# A nanobody interface with a bacterial PIN domain protein

The starting design is a nanobody of 113 residues that meets its target, a bacterial PIN domain-containing protein, with all three CDR loops. Every structure and effect on binding described here comes from computation, not experiment.

Target: MAKVYIETSIVSYLTARPSNNLIAAAWQKGTADWWETQRKRFSLYISEVVIEEAGRGDESAASRRLAILEDIEILQLDEKSVELSKALIGEGGIPKKALDDALHVAVSAVNRMDFLLTWNCRHIDNAEKKPKIRAIIENHGYHCPEIATPIELMGVYDDD

Starting binder: QVQLVESGGGLVQPGRSLRLSCAASGYIFELYTQAWYRQAPGKQRELVASIYRDGSTNYADSVKGRFTISRDNGKNTVYLQMNSLKPEDTAVYYCNVLAGVYWGQGTQVTVSS

Co-folded model of the target and the binder:
Amino acid sequence: MAKVYIETSIVSYLTARPSNNLIAAAWQKGTADWWETQRKRFSLYISEVVIEEAGRGDESAASRRLAILEDIEILQLDEKSVELSKALIGEGGIPKKALDDALHVAVSAVNRMDFLLTWNCRHIDNAEKKPKIRAIIENHGYHCPEIATPIELMGVYDDD
Amino acid sequence: QVQLVESGGGLVQPGRSLRLSCAASGYIFELYTQAWYRQAPGKQRELVASIYRDGSTNYADSVKGRFTISRDNGKNTVYLQMNSLKPEDTAVYYCNVLAGVYWGQGTQVTVSS
Repeated sequence: MAKVYIETSIVSYLTARPSNNLIAAAWQKGTADWWETQRKRFSLYISEVVIEEAGRGDESAASRRLAILEDIEILQLDEKSVELSKALIGEGGIPKKALDDALHVAVSAVNRMDFLLTWNCRHIDNAEKKPKIRAIIENHGYHCPEIATPIELMGVYDDD
Repeated sequence: QVQLVESGGGLVQPGRSLRLSCAASGYIFELYTQAWYRQAPGKQRELVASIYRDGSTNYADSVKGRFTISRDNGKNTVYLQMNSLKPEDTAVYYCNVLAGVYWGQGTQVTVSS
């Protein structure tokens, strides 16, 4: 089975209250559809970074996010992942202010994920940034996972 | 492997103080939120205090002003200073990291005359 790393934004969209913003509501629906119809095709992983981020903020909201993660395998953050995250920042792939984004990318690469599933289009799934992110990862001896949104990882093209 | 070992619990009279310690190993200590939880008999485990990566803290309303969470990154240790203890603080206190993923064995605190 292909290995998918679930980045924190996926969990946020799965558990967020319905939005009146049309774009956010569409992303919520796309995430729920992927989760309900597609996730069984894959081996799912999160990391300690996802748990740390999901536990922040309002206690009630954090509890809902953490409940989704309860049975998902947790990748432990190791020194190789920290070193690669520093390279992603220092070589200009991800800004210094986005350390957690760099850690998500690094841990997924070090642990040989096939996909990194995310809605973070600013720092992770950004078309202008991804070529540099990939080059940094591969220059350090790792395989870069395919970075995708839930809509891009649907197995069916033909209808709803 | 992650290990969390609590110490410092005991039997104390109301109004007195205790300091709990949690020695941690097996993870990168300074990257994650450390927390104290407690569980009284027949009740659900509840958050008491958290200390975040940036050093900011959060407390349950029932302990604000009486309890202080702190840590020493050099010793990989989290502390809970408990002042003005009340009988309702009686519980097993657990050290936690990663929002409930890793737990210590707990240390009993009993506040009684």

Numbering is sequential along each chain and follows no antibody scheme. In CDR1, binder G26 makes a backbone hydrogen bond to target Q76, while Y32 and T33 engage the target's helical glutamates E48 and E52. In CDR2, binder R53 forms a salt bridge with target D100, close to the like charge of target R56. In CDR3, binder L98, A99 and V101 together cover target E48, I51, E52 and L66.

## Around the glutamate helix

With L98→R, the binder is predicted to grip the target far worse. The leucine rests against target E48, I51 and E52, whereas the arginine variant cannot be placed reliably. Nearby glutamates might seem to invite a positive charge, but their side chains have nonpolar stems, which probably suit leucine. The starting design remains the current lead.

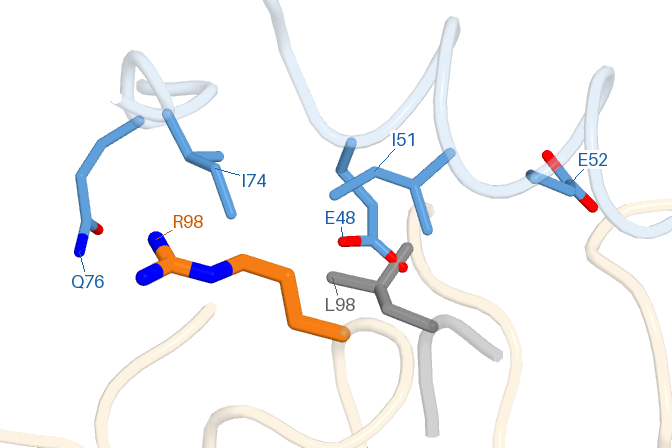
Binder L98→R beside target E48, I51 and E52, with the old side chain gray, the new one orange and target residues blue. Here and below, any dashes link polar atoms that lie close in one sampled model; the text goes by what most predictions agree on, which may be fewer bonds.

Compared with the current lead, the Y32→F variant shows a large gain in predicted affinity. Both rings lie against target E48 and E52, but phenylalanine gives up the hydrogen bond to E48, and binder I28 gains contact with target D78. Stripping water from the tyrosine hydroxyl may cost more than its hydrogen bond repays. The change is carried forward.

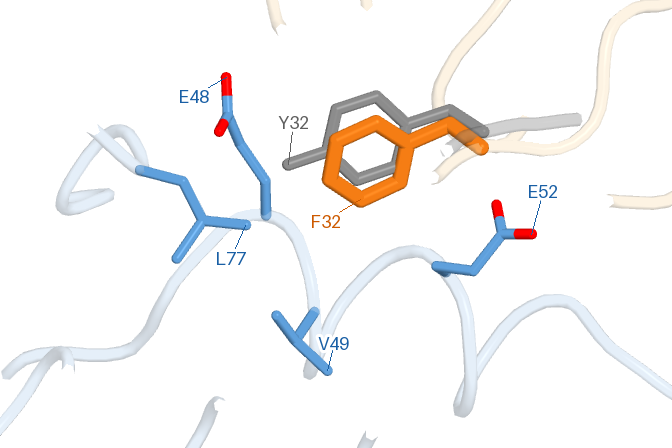
Binder Y32→F with target E48, V49, E52 and L77.

What L31→S produces is much weaker modelled binding. Leucine only brushes target E52, L77, V82, L99 and L103, and serine keeps just a faint contact with L77. Even loose cover of this mostly hydrophobic patch appears valuable, and a small polar side chain is poorly suited to provide it. Leucine stays.

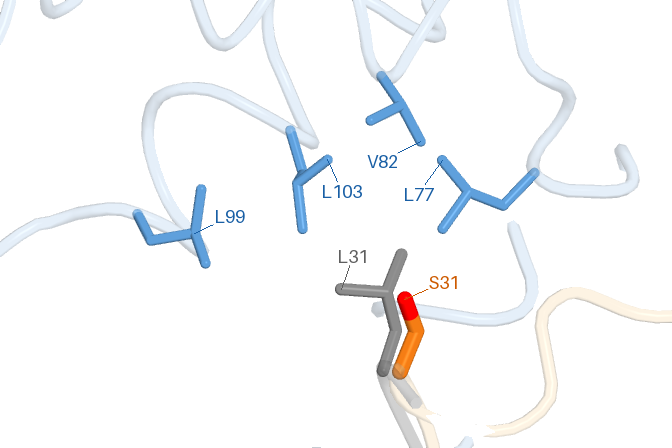
Binder L31→S with target L77, V82, L99 and L103.

## The target's loops and the adjoining helix

For Y52→M in the binder's CDR2, the prediction is improved binding. Tyrosine has no lasting target contact, while methionine settles against target R56. Its flexible, nonpolar chain may fit along the arginine's stem more easily than a rigid ring. This variant becomes the current lead.

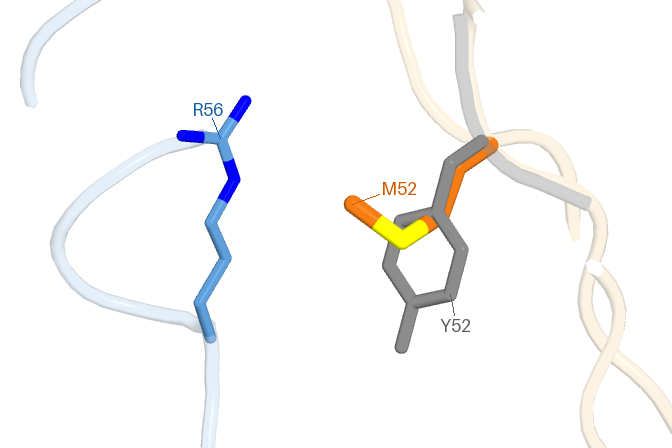
Binder Y52→M beside target R56.

With G26→L and R53→N together, the binder is expected to hold the target far less well. Position 26 loses its backbone hydrogen bond to target Q76, and binder I28 leaves target L77 and D78. Asparagine removes the like-charge pairing with target R56, but also the salt bridge to D100. New contacts, including binder Y27 against target D78 and E79, evidently do not compensate. Neither change can be blamed alone, and both are dropped.

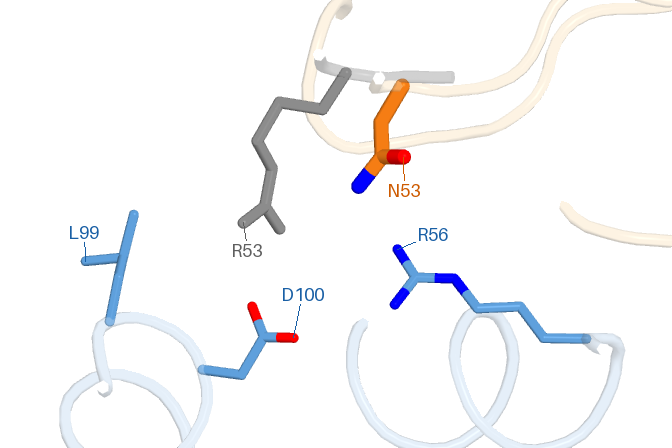
Binder R53→N with target R56, L99 and D100.

The F32→L variant shows essentially no change in predicted affinity. Leucine lies against target E48 and E52 as phenylalanine does, suggesting that nonpolar bulk matters more here than aromaticity. The current lead keeps F32.

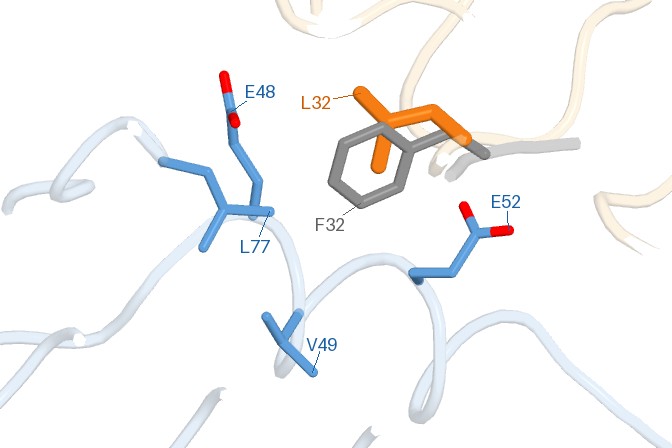
Binder F32→L with target E48, V49, E52 and L77.

T33→I produces far weaker computed binding. Threonine hydrogen-bonds to target E52 through both backbone and side chain, and the isoleucine variant finds no dependable binding position. Isoleucine is similarly branched but larger and lacks the hydroxyl, so it probably leaves the carboxylate short of a partner. Threonine is retained.

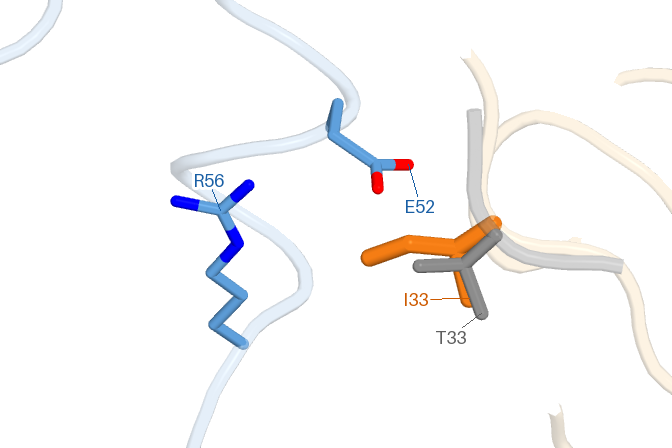
Binder T33→I, laid onto the earlier design's pose, with target E52 and R56.

For G26→Y, predicted binding is greatly weakened. The tyrosine touches and hydrogen-bonds to target E48, and binder Y27 gains hydrogen bonds to the backbone of target D78 and E79. However, the bond to target Q76 disappears, as do the contacts of binder I28 with target D78 and binder A99 with target L66. Glycine may permit a loop shape that larger residues disturb, and it stays.

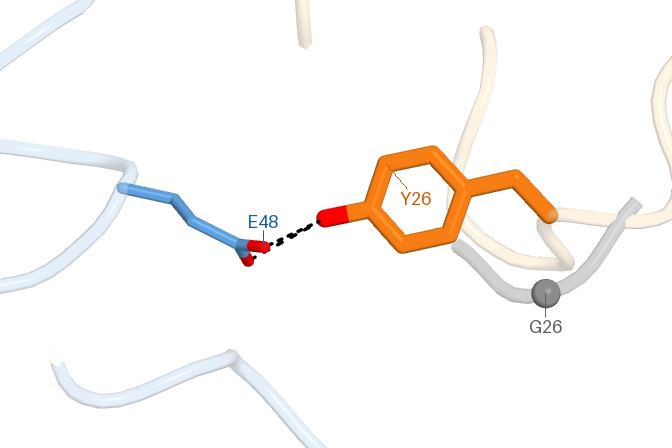
Binder G26→Y near target E48, with the old binder laid onto the new pose.

With G26→H and I28→R, the modelled grip is far worse. In the current lead, these positions bond to target Q76 and lean on target L77 and D78, respectively. The variant has no trustworthy placement, so contacts cannot show whether losing the glycine, the isoleucine or both is responsible. Neither change is kept.

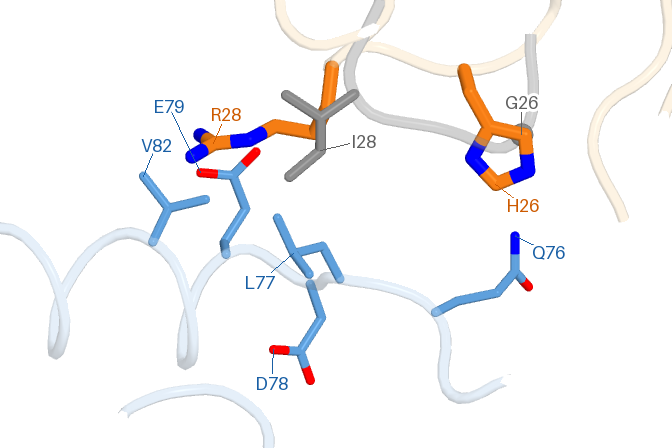
Binder G26→H and I28→R, laid onto the earlier design's pose, with target Q76, L77, D78 and E79.

## The helical face under CDR3 and CDR1

Compared with the current lead, the binder carrying A99→N and V101→R shows a gain in predicted affinity. Asparagine preserves alanine's contact with target L66, reaches G55 and hydrogen-bonds to the backbone of target I51 and E52. Arginine trades valine's contact with target I51 for glancing contacts with I51, L69, E70 and I74, while binder F32 gains target V49. The new hydrogen bonds are a plausible explanation, though neither change is tested alone. Both are carried forward.

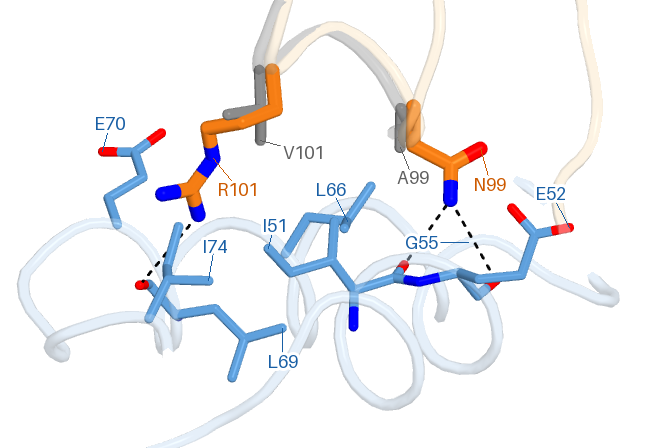
Binder A99→N and V101→R with target I51, E52, G55, L66, L69, E70 and I74.

What F32→Y produces is weaker predicted binding. The hydrogen bond to target E48 returns, and the ring still meets E48, V49 and E52, but it loses target L77. This agrees with the earlier comparison of these residues: the site seems to prefer a side chain without the hydroxyl. Phenylalanine stays.

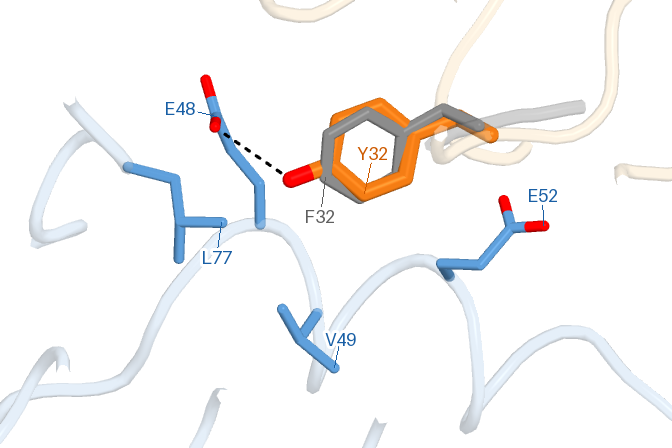
Binder F32→Y with target E48, V49, E52 and L77.

For L31→W with R101→F, computed binding is sharply weakened. Tryptophan extends leucine's contact with target L103 to L77, V82 and L99, and phenylalanine presses against target I51, L66, L69, E70 and I74. Binder F32, however, loses target V49. The richer contacts do not explain the result, although added bulk could shift how the loops sit. The pair is discarded.

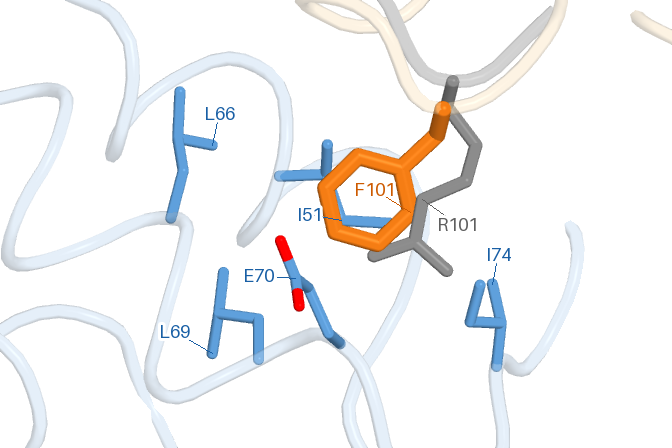
Binder R101→F with target I51, L66, L69, E70 and I74.

With Y27→W, the binder is predicted to grip far worse. Either ring only grazes target E48, so the differences lie elsewhere. Binder R101 gains a salt bridge and binder Y102 a hydrogen bond to target E48. Meanwhile, binder F32 loses target V49, and binder N99 loses both target L66 and its bond to the E52 backbone. The larger ring may rearrange the interface indirectly, and tyrosine is retained.

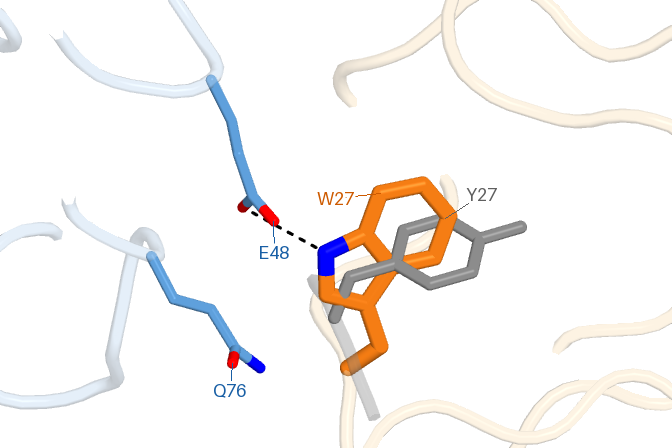
Binder Y27→W with target E48 and Q76.

The Y102→F variant shows about the same predicted affinity as the current lead. Tyrosine scarcely reaches target I74 and phenylalanine makes no persistent contact, so this hydroxyl probably contributes little. The change is not adopted.

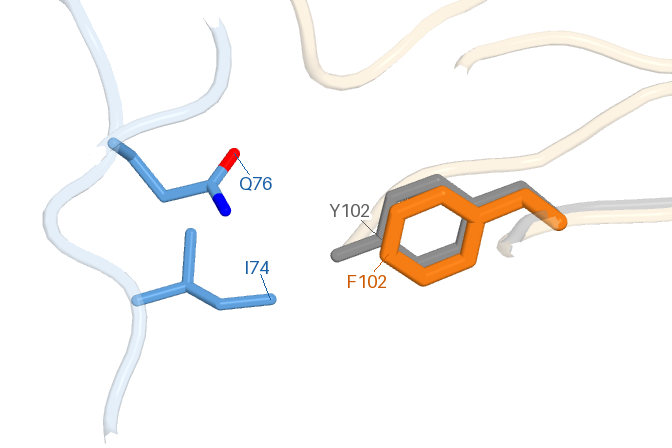
Binder Y102→F with target I74 and Q76.

L98→K produces much weaker modelled binding. Lysine keeps contact with target E48 and adds a salt bridge to it, but binder F32 loses target V49 and binder N99 loses its bond to the backbone of target E52. As with arginine, a long, charged side chain seems to fit poorly here. Leucine remains.

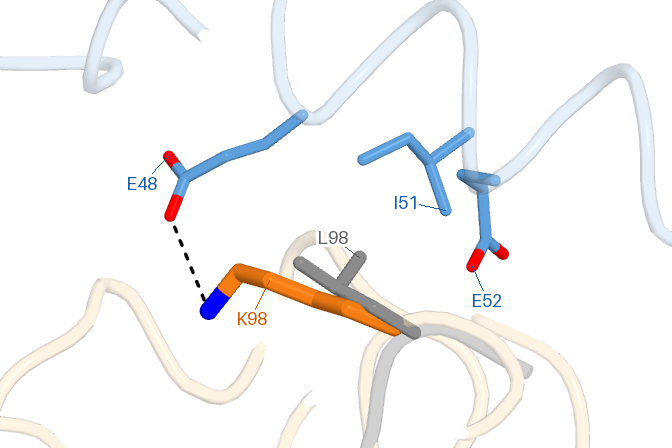
Binder L98→K with target E48, I51 and E52.

For F32→M with L98→P, predicted binding falls steeply. Methionine keeps only target E48, giving up V49, E52 and L77, while proline contacts target I51 instead of E48. Reduced cover of the helix and a constrained CDR3 backbone could each contribute. Both changes are rejected.

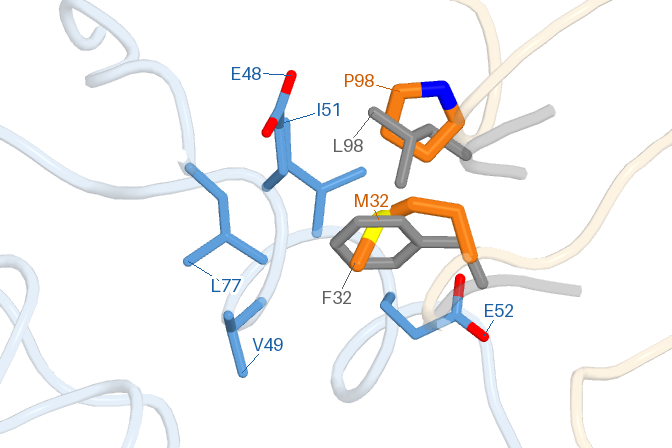
Binder F32→M and L98→P with target E48, V49, I51, E52 and L77.

## The whole interface

The best design overall carries Y32→F, Y52→M, A99→N and V101→R. Its interface is confidently modelled, and it is predicted to bind far better than the starting design.

Final binder: QVQLVESGGGLVQPGRSLRLSCAASGYIFELFTQAWYRQAPGKQRELVASIMRDGSTNYADSVKGRFTISRDNGKNTVYLQMNSLKPEDTAVYYCNVLNGRYWGQGTQVTVSS

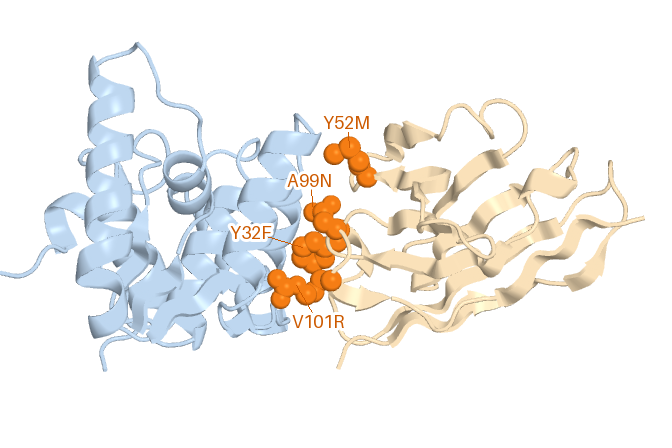
The final complex, with the target pale blue, the binder pale orange and side chains that differ from the start as orange spheres.

The predictions favor nonpolar cover of the target's glutamate helix, supported by well-placed hydrogen bonds. On the binder, that means phenylalanine at 32 (leucine does about as well where tried), leucine at 98, and threonine at 33 to partner target E52. Binder L31 and I28 meet the hydrophobic patch around target L103 and L77. Methionine is favored at binder position 52, next to the R53 salt bridge with target D100. Binder N99 and R101 are favored as a pair, with the asparagine bonding to the target's backbone.

The predictions argue against positive charge at binder position 98, tyrosine at 32, serine at 31, isoleucine at 33, tryptophan at 27 and bulky replacements for G26. On this surface, an added salt bridge or hydrogen bond is not expected to help if it displaces contacts that already fit.